The target is a PPOX class F420-dependent oxidoreductase from Dictyobacter, possibly one domain of the full protein.

Target sequence: MSIEKEQASTPVSFDYLNGEQFILLKTFRKSGQAVPTPVWFAQDQGKLYITTMKGAAKVKRIHNNGSVLLAPCNRGGAVHGPEISGLGRELPLSEQPHAKEVLARKYGLLYKIIMTIGKLRKTQQTILEIQPGQ

The binder is a nanobody, numbered sequentially along its chain.

Starting sequence: QVQLQESGGGLVQPGGSLRLSCAASGSISYIYDMGWYRQTPGNQRELVATIYSGGGTKYADSLKGRFTISRENAENTVYLQMNSLKPEDTAIYYCKYRIFVSATTTRNYWGQGTQVTVSS

Computed backbone of the complex, before any changes:
Amino acid sequence: MSIEKEQASTPVSFDYLNGEQFILLKTFRKSGQAVPTPVWFAQDQGKLYITTMKGAAKVKRIHNNGSVLLAPCNRGGAVHGPEISGLGRELPLSEQPHAKEVLARKYGLLYKIIMTIGKLRKTQQTILEIQPGQ
Amino acid sequence: QVQLQESGGGLVQPGGSLRLSCAASGSISYIYDMGWYRQTPGNQRELVATIYSGGGTKYADSLKGRFTISRENAENTVYLQMNSLKPEDTAIYYCKYRIFVSATTTRNYWGQGTQVTVSS
């Protein structure tokens, strides 16, 4: 049986993040300056979902510029794997219920605690969706 | 520039166990995933199991928990523990590494294959 030793390059997807708890998400100011933020994420059908505060600066930065960079990291933001590109947007409310289910499946009780704390503090959460970059 | 060496195959009776290993050498940057595929004559290679750089795993549905993939973090080596082997598991088993070339592309590398034969 012949074995292929090397293949043509293939596009990066998010599957290498399977098993990771955090990514360091870089969003960009209008100046081009990167702003790194460690975030939870959940993967579904080739996309990432990130829960964050509706008024957070990263949401505003993504509205202005959807190009992002991301890499796996620990809770404190120390990167331990390759940084890749992505394209982010804030999900409209109609798409958020599915993304919340995906996040709840990954983080379970911890996600429910965070959502309960937000409800008690009357803070709004939103969802960012990241697709692989080109 | 990446070379893979499989070992651990052979002949085993039904119900037996084998442990495959695959060591990678050469110019290895960052690993996307490492895994095992198998092939019978006249058929395409099929996924058996993969382990991602983040530690997550994926298995073919048909294995029903009989196989376990693992890795040795410091040595670029992936293992496949195959338990409760059945004659239908007879195949050539290939290891595959997927390695980052850039922030947007990966490249696949395949081993030479190791024969597993499950027969009385």

The site joins the target's extended N-terminal stretch, including Thr10 and Val12, to a helical turn at Asp15 and Tyr16 and loops carrying Asn18 and Pro82. The nanobody's CDR3 runs along the stretch, CDR2 meets Tyr16 and Asn18, and CDR1 reaches both the turn and Pro82. All structures and binding effects here come from computation, not from measurement.

The first candidate is Thr106→Ser + Asn108→Ile, in CDR3. Thr106 hydrogen bonds to target Thr10 through backbone and side chain, while Asn108 grazes Lys5 and Glu6. The pair is predicted to stabilize the complex and becomes the baseline. Ser106 keeps those bonds, Ile108 lies lightly against Glu6, Gln7 and Thr10, and binder Tyr30 gains a bond to the His80 backbone. A nonpolar side chain may suit position 108, but neither mutation is tested alone.

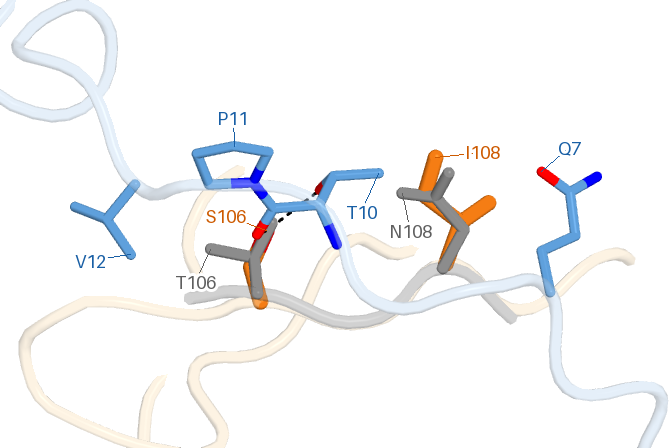
Thr106→Ser + Asn108→Ile near Gln7, Thr10, Pro11 and Val12, with old side chains gray, new ones orange and target residues blue. Here and below, any dashes link polar atoms that lie close in one sampled model; a bond that most other predictions lack is treated as absent in the text.

Gly54→Tyr changes a CDR2 residue whose backbone bonds to that of target Tyr16. Predicted affinity falls. The new ring reaches Tyr16, Glu20, Pro72 and His80, bonding to the His80 backbone, but binder residues 53 and 54 both lose their bonds to Tyr16. The added bulk probably displaces a closely fitted loop.

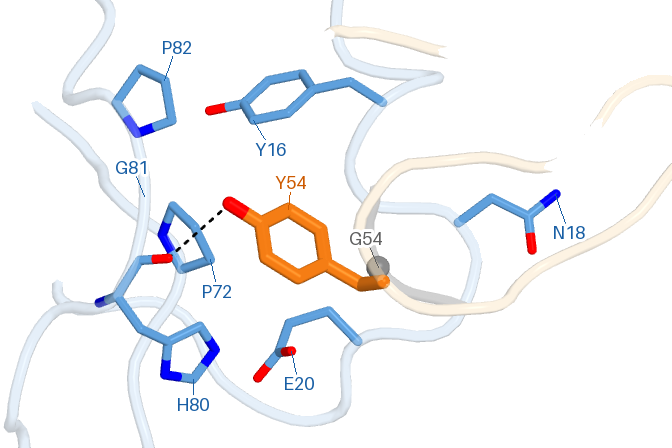
Gly54→Tyr with target Tyr16, Asn18, Glu20, Pro72 and His80.

Ser106→Glu replaces the serine hydrogen bonded to target Thr10. The modelled interaction gets much weaker. Glu106 only brushes Thr10, Val12 and Ser13, the backbone pairing with Thr10 is gone, and binder Tyr32 loses its bonds to Ser13. A long, charged side chain seems a poor fit where the two backbones run so close.

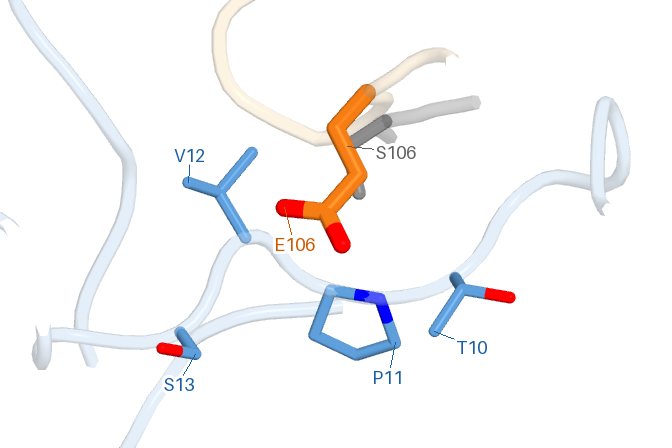
Ser106→Glu beside target Thr10, Pro11, Val12 and Ser13.

Arg98→Tyr + Ile108→Gly alters two CDR3 residues with light contacts, Arg98 to target Thr10 and Ile108 to Glu6, Gln7 and Thr10. This candidate is far less likely to bind, by the model, and has no reliable placement on the target. Such faint contacts do not explain the loss, though either residue may support the shape of CDR3.

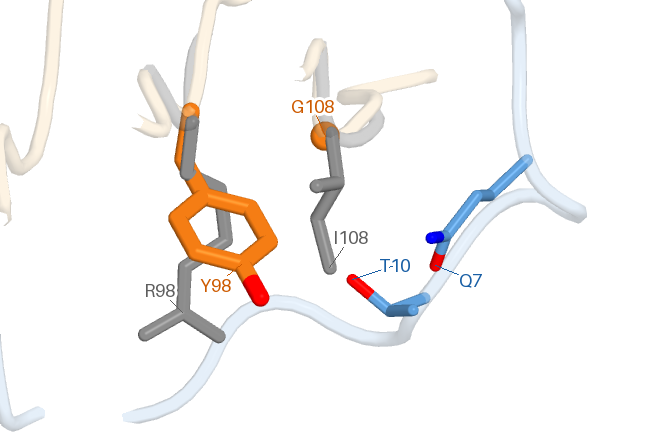
Arg98→Tyr + Ile108→Gly laid onto the baseline pose, near target Gln7 and Thr10.

In Tyr52→Phe + Arg107→Tyr, the original CDR2 tyrosine rests against target Asp15, Tyr16 and Asn18, and the CDR3 arginine forms a salt bridge with Glu6. The mutations are expected to reduce affinity. Phe52 keeps the same neighbors, while Tyr107 trades the salt bridge for contact with Lys5 and Gln7. Binder Thr104 and Ser106 lose their backbone bonds to Val12 and Thr10, which suggests a disturbed CDR3, though the effect of the missing hydroxyl at 52 cannot be separated.

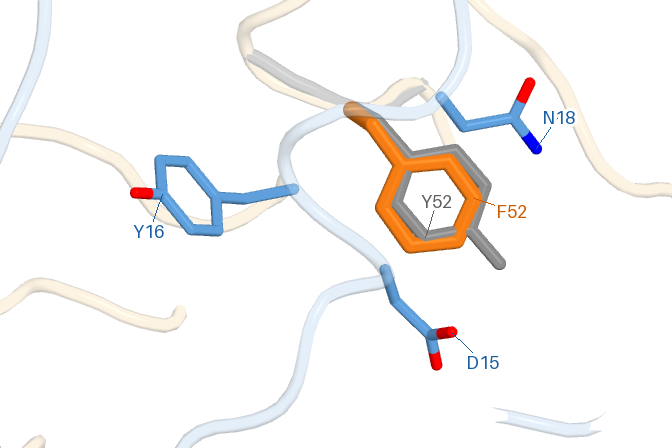
Tyr52→Phe against target Asp15, Tyr16 and Asn18.

Gly54→Pro + Tyr109→Met changes the glycine bonded to target Tyr16 and a CDR3 tyrosine that skims Lys5. The pair is predicted to destabilize the complex severely. Pro54 touches Tyr16, Asn18 and Glu20, and Met109 touches Gln7, but the backbone bond from 54 to Tyr16 disappears. Proline has no amide hydrogen and restricts the backbone, so it plausibly fits this loop poorly. The methionine may contribute too.

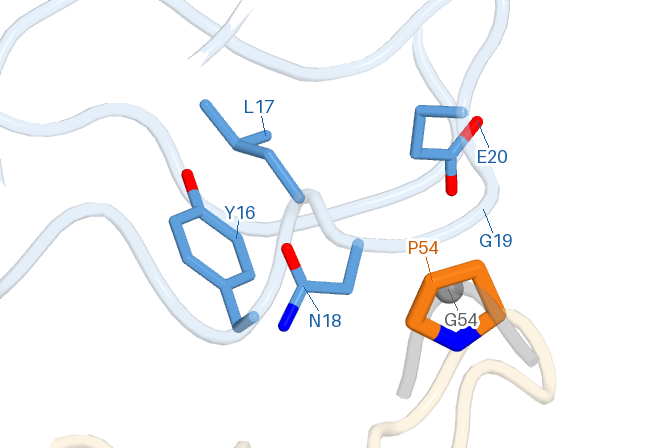
Gly54→Pro beside target Tyr16, Asn18 and Glu20.

Tyr32→Asn + Tyr52→Val replaces two rings around the helical turn. Tyr32, in CDR1, contacts target Val12, Asp15 and Tyr16 and hydrogen bonds to Ser13 and Asp15, while Tyr52 covers Asp15, Tyr16 and Asn18. Predicted affinity falls sharply, and the model finds no convincing arrangement. Shrinking both residues together may leave too little surface against the turn.

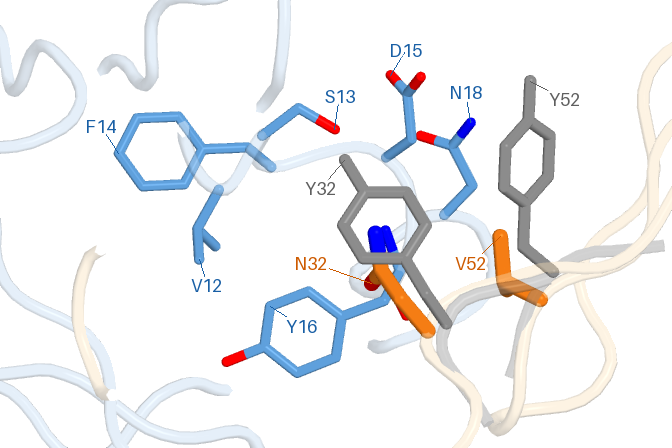
Tyr32→Asn + Tyr52→Val with target Val12, Ser13, Asp15, Tyr16 and Asn18.

Thr105→Tyr changes a CDR3 residue that lies against target Ser9. The modelled interaction gets stronger, and this candidate becomes the baseline. Tyr105 keeps the Ser9 contact and also reaches Pro11. Aromatic rings often sit well against proline, and this one likely adds buried surface without upsetting the neighboring backbone bonds.

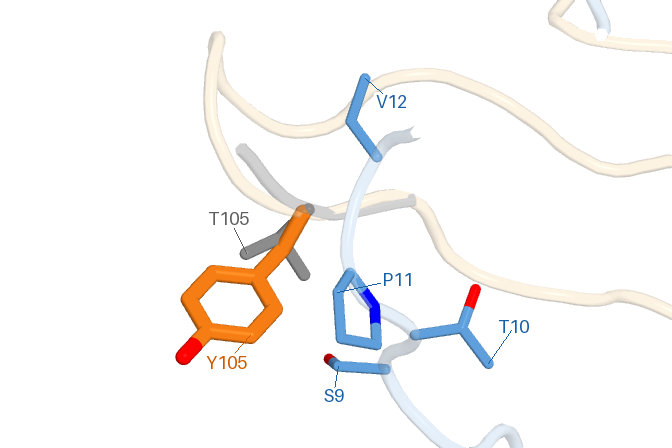
Thr105→Tyr alongside target Ser9, Thr10, Pro11 and Val12.

Ser53→Asp + Gly55→Asp falls in CDR2, where Ser53 bonds to the backbone of target Tyr16 and Gly55 now pairs with the backbone of Asn18. By the model, binding becomes much less likely, with no dependable pose. Two carboxylates may be repelled by nearby Asp15 and Glu20, and losing the glycine may also strain the loop.

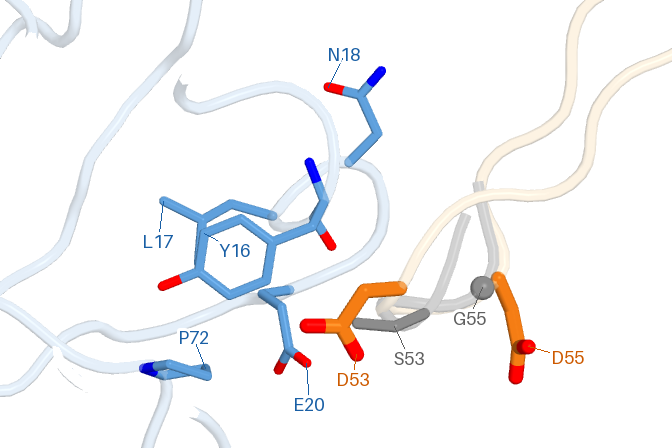
Ser53→Asp + Gly55→Asp laid onto the baseline pose, near target Tyr16, Asn18 and Glu20.

Arg98→Gly removes a side chain that only grazes target Thr10. The mutation is expected to reduce affinity greatly, and the nanobody cannot be placed with confidence. Arg98 therefore matters more than its contacts suggest. It may brace the base of CDR3 or offer positive charge near Asp15, and its loss could also account for the result with Arg98→Tyr + Ile108→Gly.

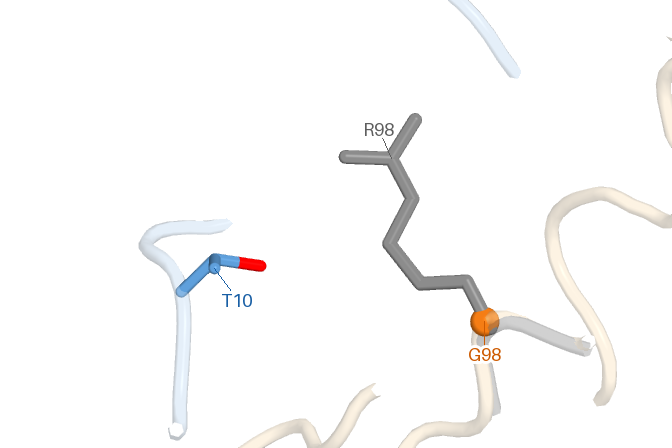
Arg98→Gly laid onto the baseline pose, with target Thr10.

Tyr30→Asn swaps a CDR1 ring that rests on target Gly81 and Pro82. The modelled interaction weakens markedly. Asn30 touches only Pro82, and binder Tyr32 loses its bond to the Asp15 backbone. A small amide probably cannot cover the glycine and proline surface as a broad ring does.

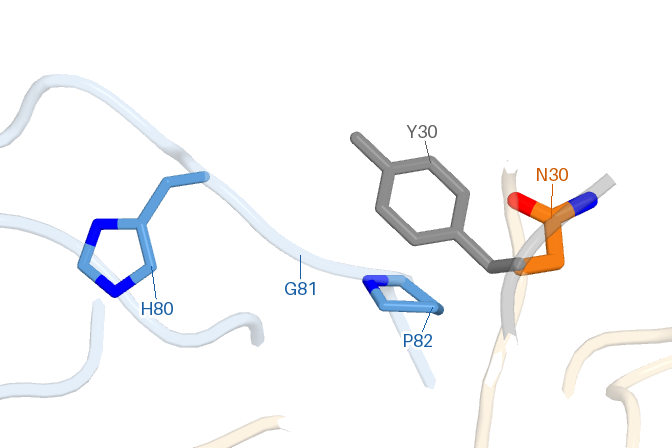
Tyr30→Asn facing target His80, Gly81 and Pro82.

Tyr30→Gln + Phe100→Met replaces that same ring along with a CDR3 phenylalanine nestled among target Val12, Tyr16 and Pro82. Predicted affinity falls, though less steeply than with Tyr30→Asn. Gln30 misses Gly81, Met100 misses Tyr16, and binder residues 53 and 54 lose their bonds to Tyr16. Flexible side chains appear to fill this nonpolar patch less well than rings, although each mutation's share is unknown.

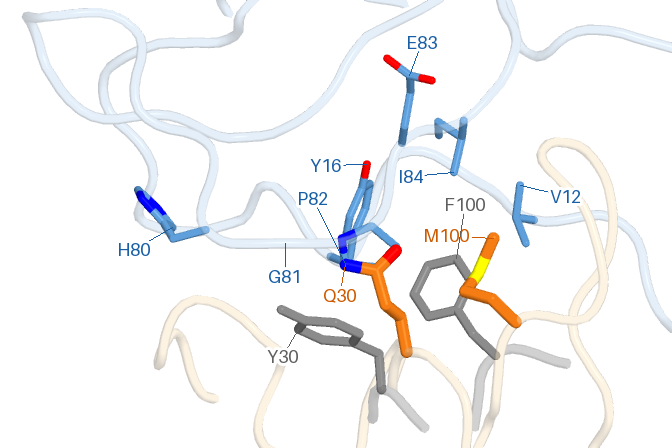
Tyr30→Gln + Phe100→Met around target Val12, Tyr16, Gly81 and Pro82.

Ile108→Met + Tyr109→Pro acts on the far end of CDR3, where Ile108 lightly meets target Gln7, Ala8 and Thr10, and Tyr109 leans on Gln7. The candidate is predicted to destabilize the complex greatly, and no trustworthy pose emerges. Proline could distort the strand that follows the target's N-terminal stretch, but the methionine cannot be ruled out.

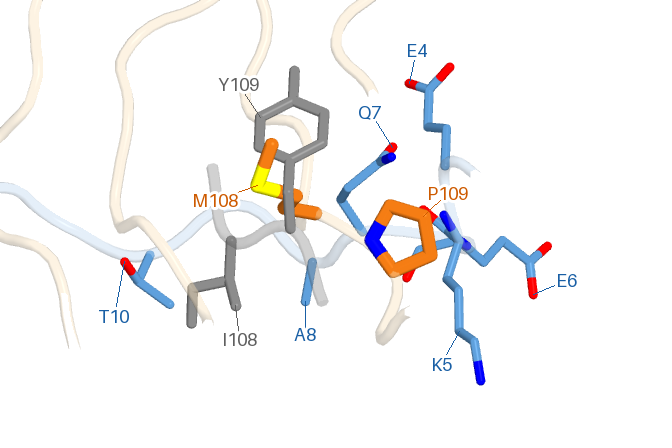
Ile108→Met + Tyr109→Pro laid onto the baseline pose, along target residues Glu4 to Ala8 and Thr10.

Tyr32→Val + Ser53→Gly changes two residues at the helical turn. Tyr32 contacts target Val12, Asp15 and Tyr16 and bonds to the Ser13 and Asp15 backbones, while Ser53 bonds to the Tyr16 backbone. The pair is expected to enhance affinity and becomes the baseline. Val32 sits against Tyr16, and Gly53 just skims it. Binder Tyr30 now also reaches Tyr16, and Arg98 forms a salt bridge with Asp15. The smaller valine may open room for that bridge, though the glycine could share the credit. Tyr32 is thus dispensable in this setting, so the earlier loss with Tyr32→Asn + Tyr52→Val may reflect asparagine's polarity or the missing ring at 52.

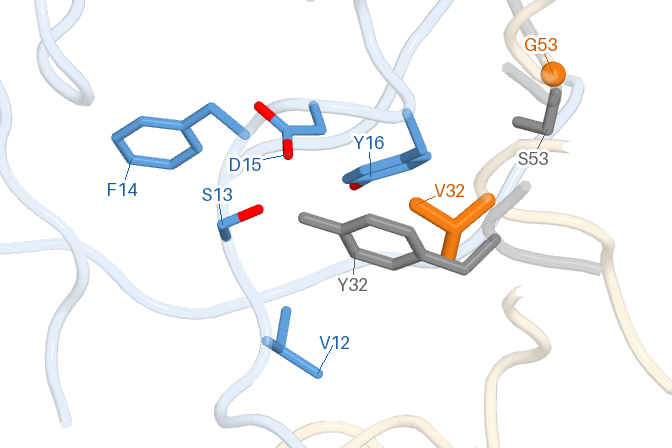
Tyr32→Val + Ser53→Gly with target Val12, Ser13, Asp15 and Tyr16.

Tyr105→His + Ser106→Ala changes a ring now in light contact with target Ser9 through Val12, and a serine whose backbone pairs with Thr10. Predicted affinity is essentially unchanged, and the baseline stays. His105 lies against Thr10 and Pro11, while Ala106 keeps the Thr10 pairing and adds a backbone bond to Ser9. Another ring appears acceptable at 105, and small size seems to matter more than a hydroxyl at 106.

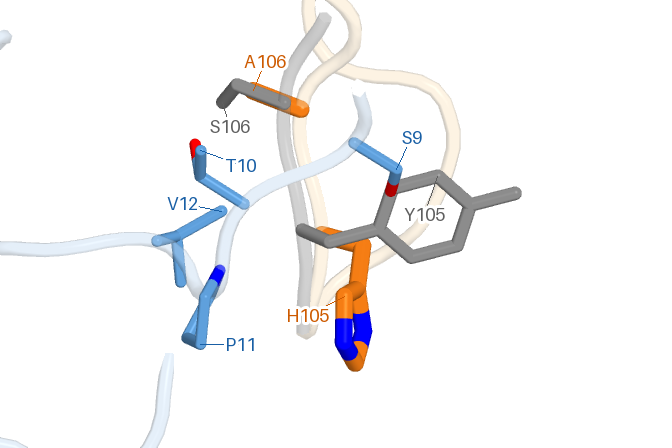
Tyr105→His + Ser106→Ala along target Ser9, Thr10, Pro11 and Val12.

The best design overall carries Tyr32→Val + Ser53→Gly + Thr105→Tyr + Thr106→Ser + Asn108→Ile. It is far more likely to bind than the starting nanobody, by the model, and its interface is predicted with confidence.

Final sequence: QVQLQESGGGLVQPGGSLRLSCAASGSISYIVDMGWYRQTPGNQRELVATIYGGGGTKYADSLKGRFTISRENAENTVYLQMNSLKPEDTAIYYCKYRIFVSATYSRIYWGQGTQVTVSS

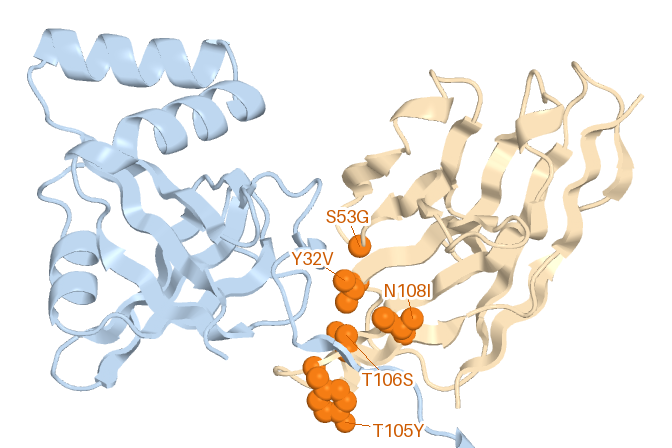
The final complex, with the target pale blue, the binder pale orange and side chains that differ from the start as orange spheres.

Against this target, the predictions favor a binder that pairs backbone with backbone. In CDR3, residues 104, 106 and 108 bond to target Val12, Thr10 and Ala8. This works with a small residue at 106, a ring at 105 beside Pro11, and isoleucine at 108. In CDR2, Gly54 and Gly56 bond to target Tyr16 and Asn18, and the favored loop is rich in glycine.

Around those bonds, the predictions favor aromatic side chains at 30 and 100 over the target's Tyr16 and Pro82, and Tyr52 against Asp15 and Asn18. They also favor keeping Arg98, whose salt bridge with Asp15 appears in the best design alongside a compact, nonpolar Val32 and Gly53.

The changes to avoid are bulk at 54, glutamate at 106, a small polar residue at 30 and removal of Arg98. Proline at 54 or 109, aspartates in CDR2 and loss of Arg107 also look unfavorable, though these are seen only in combinations. New side-chain contacts generally do not make up for broken backbone pairing in these predictions.